User: Here are the two sequences we are discussing. The target is arsenate reductase ArsC from Hyphomicrobiales, possibly one domain of a longer protein.
Target: MSDQIYNVLFLCTGNSARSILAEAILNRLGAGRFKGYSAGSHPKGVVHPFALELLKNLNYDTSFARSKSWEEFAVPGAPEMDFVFTVCDDAAN
Starting binder, a 68-residue minibinder: LNRLRDEFRDLLSKFDGLSDDDRRLLERAFEQIILELEYYELLVQADSKAERARIMREFVREFRRRFQ

Co-folded model of the target and the binder:
């Protein structure tokens, strides 16, 4: 079966802005072929108001937007990531 | 943002098994992501509420022009 969905993780240190924006856009445009996720190495616990405003101006529902640790993706039952992007320098190992 | 564009390009070269349609979807998503990251940086750098309002109006205008 070649109809798999690709899981794509966007990392940024705080998971408050850049990775949230990337997650939102990939999920809107991925159309059942790509599923986006985001996380931080040192999550701030809050989403930056400017990131929320950019999304709202494009008519996104922002209820998904949550600052969280990448460790949430290391638990049993978490999806395996096919690809990981670092969208800011602090998480770019 | 040029480094991020390079990283997106490199990743797309690794998707040898992607259909042309899936590749195009991912390319369109990356272009929109880059535009949003550019405007986020402009909002962070702005010195006033008036400048931020101008930046947001430009963002919506550029988004409609490029991606409709």
């Amino acid at each position: 079966m070649s109809d798999q969905i690709y899981n794509v993780l966007f990392l940024c240190t705080g998971n408050s802005a850049r990775s949230i924006l990337a997650e939102a856009i990939l999920n809107r445009l991925g159309a059942g072929r790509f599923k986006g996720y985001s996380a931080g190495s040192h999550p701030k616990g809050v989403v930056h108001p400017f990131a929320l405003e950019l999304l709202k101006n494009l008519n996104y529902d922002t209820s998904f937007a949550r600052s969280k640790s990448w460790e949430e993706f290391a638990v049993p039952g978490a999806p395996e990531m096919d690809f990981v992007f670092t969208v800011c320098d602090d998480a770019a190992n | 943002l040029n480094r991020l564009r390079d990283e997106f390009r490199d990743l797309l070269s690794k998707f040898d098994g992607l259909s042309d349609d899936d590749r195009r979807l991912l390319e369109r998503a990356f272009e929109q992501i880059i535009l949003e990251l550019e405007y986020y940086e402009l909002l962070v750098q702005a010195d006033s509420k008036a400048e931020r309002a101008r930046i947001m109006r430009e963002f919506v205008r550029e988004f409609r022009r490029r991606f409709q």
Where does the binder sit?

Reply: Its three helices cover a largely greasy surface. Helix 1 meets the target's strand residues F83 and F85, with binder R3 in a salt bridge to target D89. Helix 2 crosses the middle: binder L26 lies against target F34, I33 against F10, A22 and I25, and Y40 against A17, R18, L21, H48 and F50. Binder D22 pairs with target R33, and binder E41 with target R18. Helix 3 covers target L54, N57 and L58. All of this, structures and outcomes alike, comes from computer modelling, not from a binding experiment.

User: So each step is compared with the incumbent, the best design so far, which at first is the starting binder. The first step makes two substitutions, L18->E and Y39->Q. What is there to lose?

Reply: L18, in the loop after helix 1, touches target Y6 and F34, while Y39 only grazes L54. Predicted binding is essentially unchanged, and the incumbent stays. E18 gives up the greasy contacts but hydrogen-bonds to Y6, and Q39 rests on L54. The new polar contact probably offsets the lost greasy one.

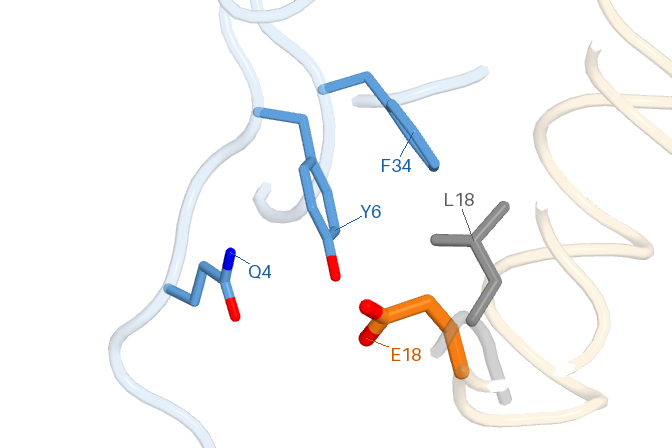
Binder substitution L18->E, with the old side chain in gray, the new one in orange and target residues Q4, Y6 and F34 in blue. Only one of the repeated predictions is pictured each time, with dashes for its possible hydrogen bonds; some don't hold up in repeat predictions, and the text doesn't count them.

User: The next step tries Q32->E and R52->Q. What do those two do?

Reply: Q32 lies on target I25 and L29, and R52 on F50. Predicted affinity comes out level, so the incumbent is kept. E32 loses I25, keeps L29 and gains a hydrogen bond to Y60; Q52 still covers F50. Since R52 has no acidic partner here, losing its charge plausibly costs little.

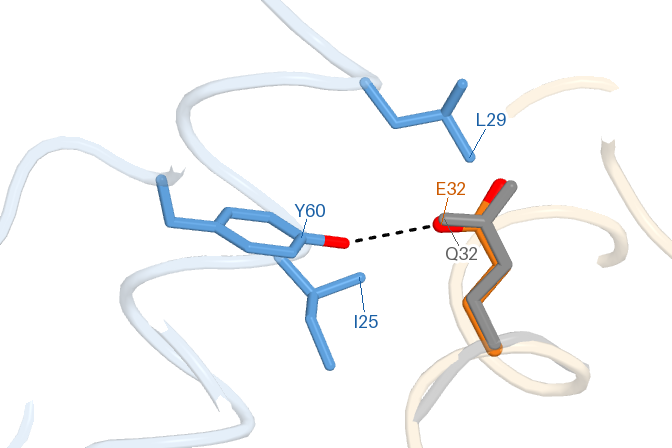
Binder substitution Q32->E beside target residues I25, L29 and Y60.

User: Now three at once on helix 2: D22->G, L26->A and Y40->I.

Reply: D22 holds the salt bridge to target R33 and also touches F34, which L26 covers too. Y40 reaches A17, R18, L21, H48 and F50. Predicted binding is far weaker, and the substitutions are dropped. The model no longer settles on a definite placement, so there are no new contacts to read. The step removes a charge, greasy bulk and an aromatic ring together, which is probably too much, but it can't say which loss matters most.

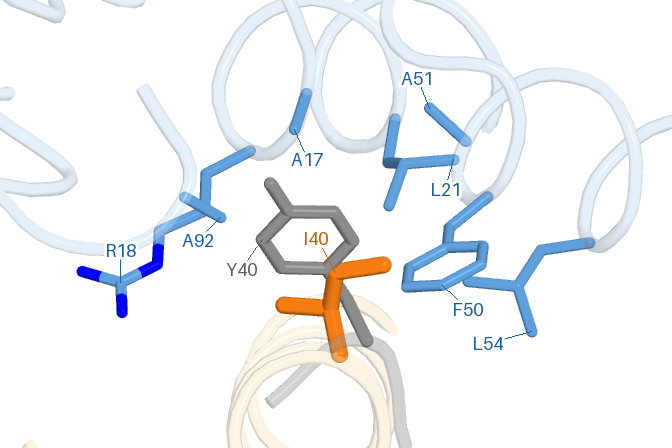
Binder substitution Y40->I with target residues A17, R18, L21, F50, A51, L54 and A92.

User: Then R28->N, A29->S and V60->S, all toward smaller or more polar side chains?

Reply: Yes. R28 scarcely meets target L29, A29 sits against L26 and L29, and V60 touches N57. The prediction hardly moves, and the incumbent remains. S29 keeps both leucines, N28 is as peripheral as R28 was, and S60 swaps its packing for a hydrogen bond to N57. Serine is small enough to replace alanine without crowding, which likely helps explain the tolerance.

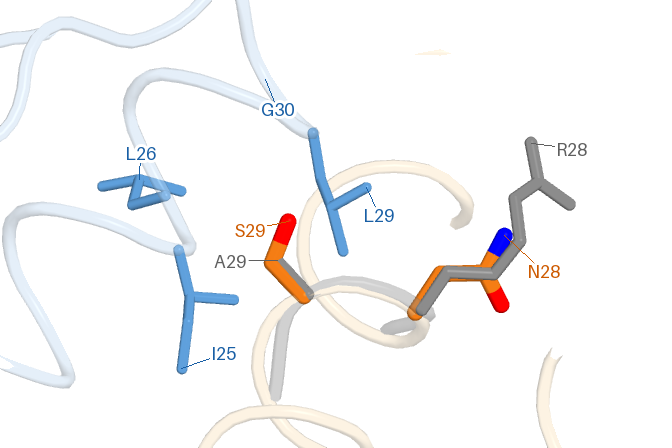
Binder substitutions A29->S and R28->N near target residues I25, L26, L29 and G30.

User: What about L26->Y with L43->V?

Reply: L26 covers target F34, and L43 fills against F50 and L54. Predicted affinity is much lower, so neither substitution is carried forward. Again the model gives no dependable arrangement at the interface. Tyrosine is bulkier and more polar than leucine, and valine is shorter, so either could spoil the fit; the step does not separate them.

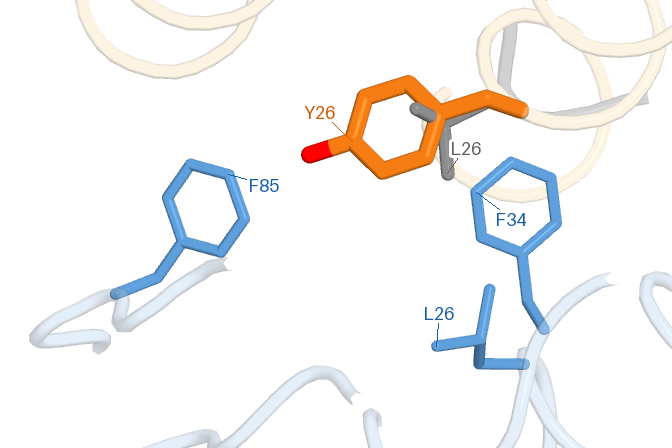
Binder substitution L26->Y with target residues L26, F34 and F85.

User: The next step is F15->M and V44->L, one greasy residue for another in both places.

Reply: F15 rests on target F83 and V44 on F50. Predicted binding is about the same, and the incumbent holds. M15 and L44 keep those contacts, though binder Y40 loses its touch on L21. Preserved greasy character is the likely reason so little changes.

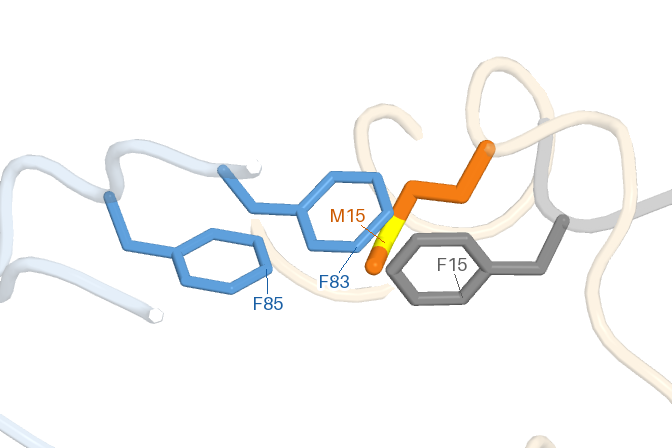
Binder substitution F15->M with target residues F83 and F85.

User: Then L25->A and Y40->Q. What does each residue do beforehand?

Reply: L25 lies along target R33, and Y40 has its broad contact with A17, R18, L21, H48 and F50. Predicted binding drops sharply, and the incumbent is unchanged. No trustworthy contacts remain to describe. Alanine is much smaller than leucine, and glutamine lacks tyrosine's ring, so lost coverage is a reasonable inference, with the blame unassigned.

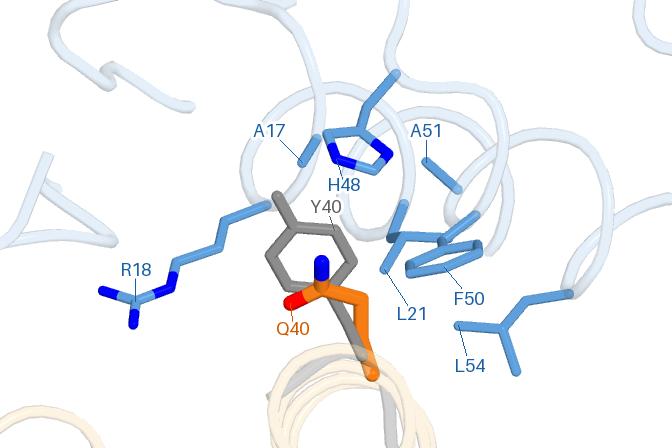
Binder substitution Y40->Q with target residues A17, R18, L21, H48, F50, A51 and L54.

User: Now E7->Q and E41->D, two acidic residues.

Reply: E7 barely reaches target F85 and T86, while E41 forms the salt bridge with R18. This time predicted affinity is higher, and the design with Q7 and D41 becomes the incumbent. Q7 packs against F85 and T86, and its side chain hydrogen-bonds to the backbone of T86. D41 keeps the salt bridge. The neutral amide probably suits this spot better than a charge, though the two substitutions are not tested apart.

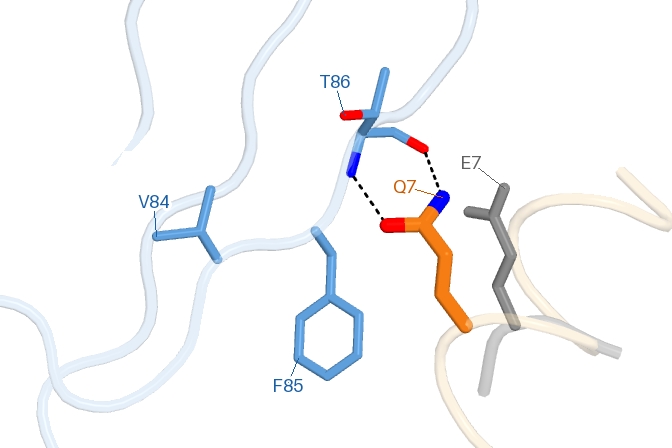
Binder substitution E7->Q with target residues V84, F85 and T86.

User: From that incumbent, D22->F and Y40->S?

Reply: D22 still pairs with target R33 and touches F34; Y40 now reaches L54 as well as its earlier partners. Predicted binding is far weaker, and both substitutions are discarded. The modelled interface loses its definition. Phenylalanine cannot form D22's salt bridge, and serine is too small to cover what tyrosine covers, so both changes may contribute.

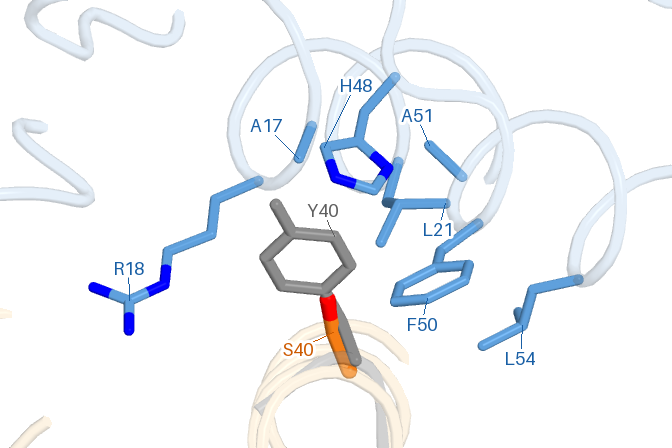
Binder substitution Y40->S with target residues A17, R18, L21, H48, F50, A51 and L54.

User: Next, L18->S and Q32->I.

Reply: L18 touches target Y6 and F34, and Q32 lies on L29. The prediction is a near tie, so the incumbent stands. S18 makes no lasting contact with the target, whereas I32 covers both I25 and L29. The greasy gain at 32 may make up for the loss at 18.

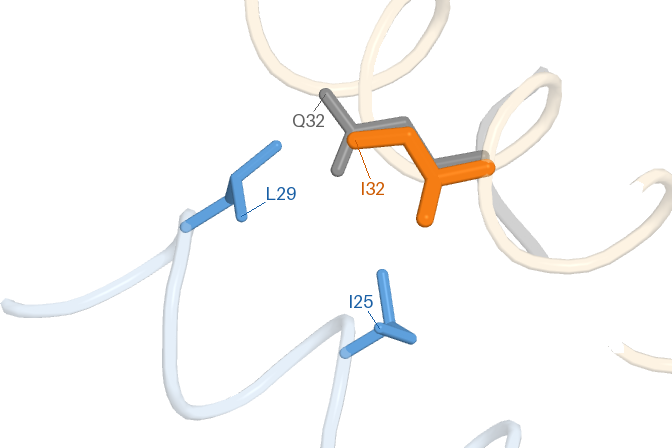
Binder substitution Q32->I with target residues I25 and L29.

User: What about L18->R, L25->F and A29->Q together?

Reply: L18 has the same two partners, L25 touches target L29, G30, R33 and F34, and A29 sits on L29. Predicted affinity falls a long way, and the incumbent stays. No clear set of contacts survives. Both F25 and Q29 are larger than what they replace, so crowding along helix 2 is plausible, but the three changes cannot be disentangled.

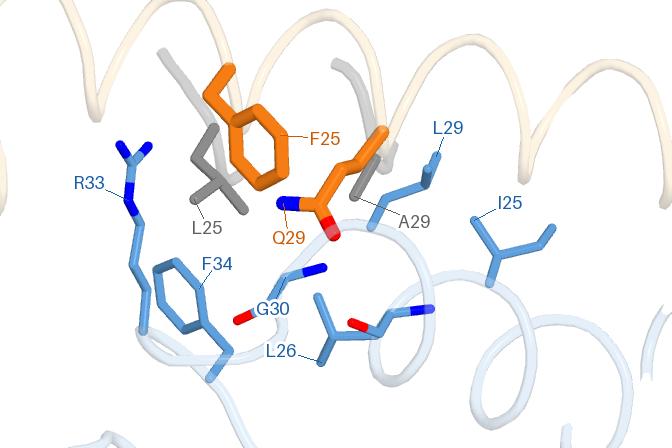
Binder substitutions L25->F and A29->Q with target residues I25, L26, L29, G30, R33 and F34.

User: Y40->F is a subtler change. It comes with L43->K.

Reply: Y40 covers target A17, R18, L21, H48, F50 and L54; L43 covers F50 and L54. Predicted binding is weaker, though not drastically, and the incumbent is retained. F40 keeps most of its contacts, swapping L54 for A51, and K43 adds a salt bridge to E53. The contacts near these positions don't explain the loss well. Losing tyrosine's hydroxyl or placing a charge among greasy residues could each contribute.

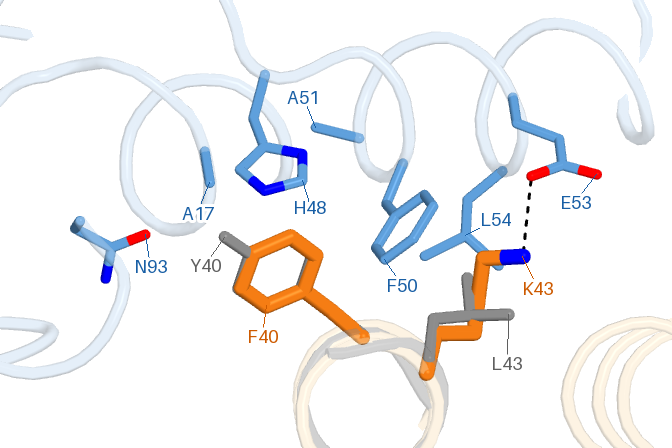
Binder substitutions Y40->F and L43->K with target residues A17, H48, F50, A51, E53, L54 and N93.

User: Then F15->Y, E36->F and F63->Y.

Reply: F15 touches target Y6 and F83, E36 lies against L21 and I25, and F63 meets L58. Predicted binding is stronger, and all three substitutions enter the incumbent. F36 now spans L21, I25, L54, L55, L58 and Y60, while Y15 keeps F83 and Y63 keeps L58. Replacing a charge with an aromatic ring on this greasy patch is the likeliest source of the gain, but the step doesn't isolate it.

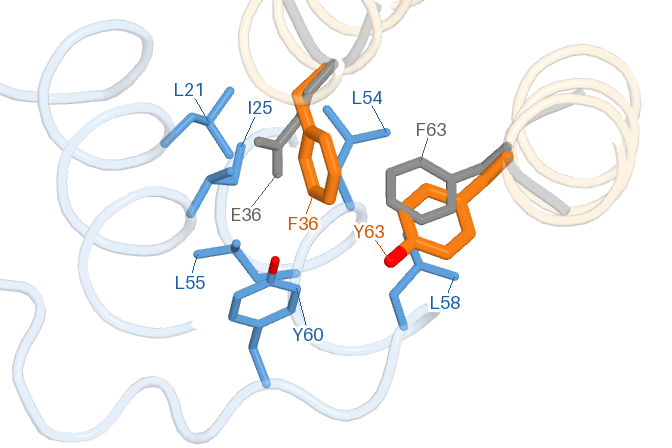
Binder substitutions E36->F and F63->Y with target residues L21, I25, L54, L55, L58 and Y60.

User: Does the next step, Q7->L with I33->Y, disturb anything important?

Reply: Q7 packs on target F85 and T86 and hydrogen-bonds to T86, while I33 sits among F10, A22 and I25. Predicted affinity is about equal, and the incumbent is not replaced. L7 loses the hydrogen bonds and nearly all its contact. Y33 leaves F10 but reaches R18 and L21, hydrogen-bonding to the backbone of R18. That polar gain may balance the loss at 7.

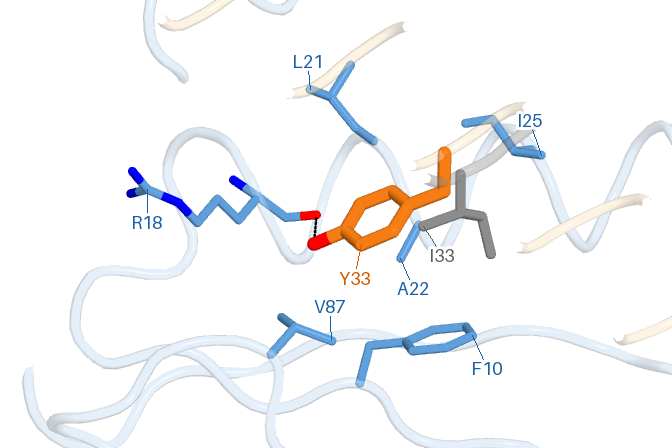
Binder substitution I33->Y with target residues F10, R18, L21, A22, I25 and V87.

User: Now F36->N and Y40->W.

Reply: F36 has its wide greasy contact from target L21 to Y60, and Y40 covers A17, R18, L21, H48 and F50. Predicted binding is much weaker, so the incumbent keeps F36 and Y40. N36 touches only I25 and L54. W40 holds all of Y40's contacts and adds A51, yet binder L43 and V44 both lose F50. The small, polar asparagine probably leaves greasy surface uncovered, though W40 may also do harm.

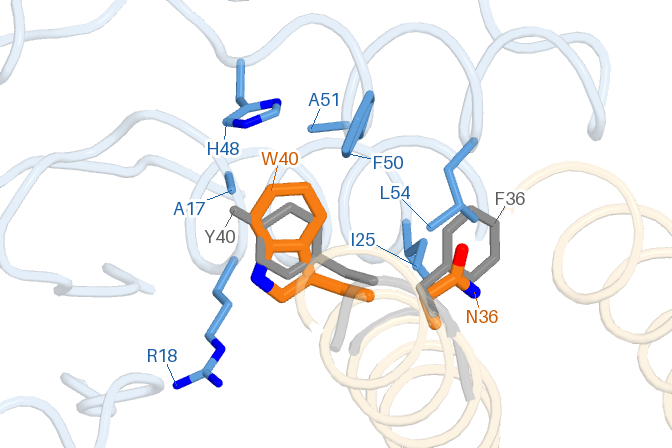
Binder substitutions Y40->W and F36->N with target residues A17, R18, I25, H48, F50, A51 and L54.

User: The next step is L11->Q, F36->M and Y63->F.

Reply: L11 packs on target F83 and F85, F36 on its six partners, and Y63 on L58. The prediction barely shifts, and the incumbent stays. Q11 gives up F83 but its side chain hydrogen-bonds to the backbone of V84; M36 keeps L21, I25, L54 and L55; F63 still meets L58. Methionine is large and greasy, which likely lets it stand in for phenylalanine.

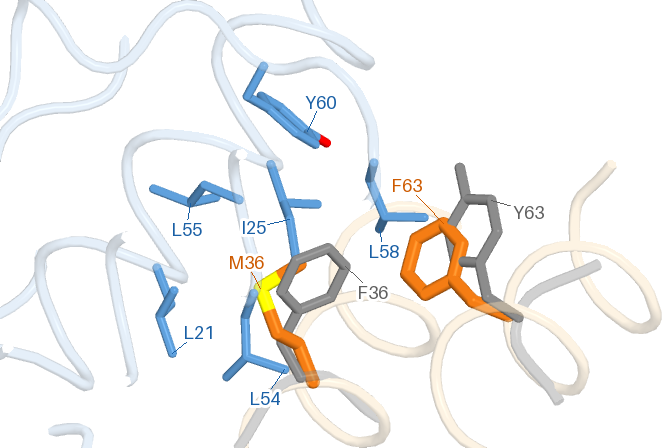
Binder substitutions F36->M and Y63->F with target residues L21, I25, L54, L55, L58 and Y60.

User: And L25->I with V44->E?

Reply: L25 touches target L29, G30, R33 and F34, and V44 touches F50. Predicted affinity is higher, and this design becomes the incumbent. I25 keeps R33 and F34 but gives up L29 and G30. E44 trades F50 for a hydrogen bond to N93. That polar partner may favor the glutamate, but the separate contributions are unknown.

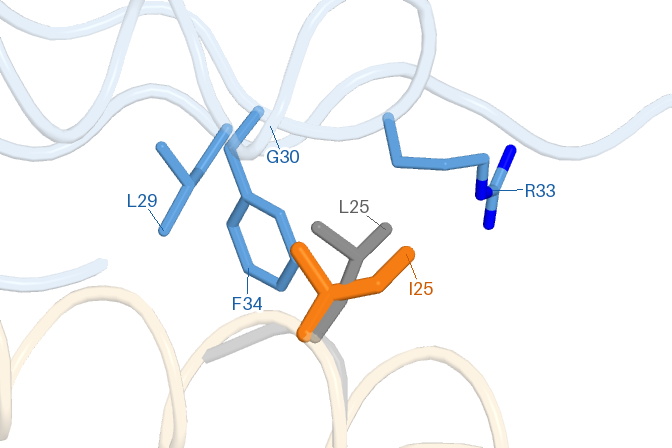
Binder substitution L25->I with target residues L29, G30, R33 and F34.

User: Which design is best overall, then?

Reply: This last one, with predicted binding far stronger than the starting binder's. It carries E7->Q, F15->Y, L25->I, E36->F, E41->D, V44->E and F63->Y.
Final binder: LNRLRDQFRDLLSKYDGLSDDDRRILERAFEQIILFLEYYDLLEQADSKAERARIMREFVREYRRRFQ

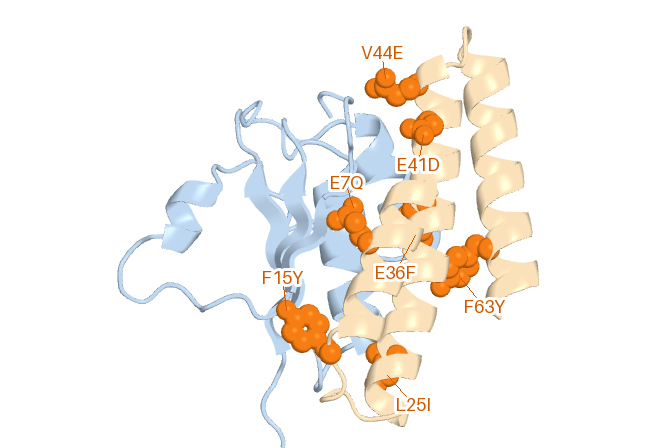
The whole final complex, with the target in pale blue, the binder in pale orange and the side chains that differ from the start as orange spheres.

User: What does this target want from a binder?

Reply: The predictions favor a greasy helix 2 with polar residues at chosen points. Keep tyrosine at 40, against target R18, L21 and F50: I, Q, S, F and W all appear in weaker designs, though always beside other substitutions. At 36, a large greasy residue suits target L21, I25, L54 and L55; F arrives with a gain and M holds level, while N appears in a much weaker design. Leucine looks sensible at 26 and 43, with less certainty because their replacements were never tested alone.

At 25, isoleucine is favored over the smaller alanine or bulkier phenylalanine, again with shared credit and blame. Position 29 accepts alanine or serine; the larger glutamine is a risk.

For charge, keep D22 facing target R33 and an acid at 41 facing R18. E44 can meet N93, and Q7 the backbone of T86, but neither is proven essential: L44 and L7 each appear in steps that come out level. The edges are more forgiving. Position 18 tolerates E or S, 32 tolerates E or I, and 63 takes F or Y. Above all, avoid shrinking the central greasy contacts or crowding them with bulk that doesn't fit.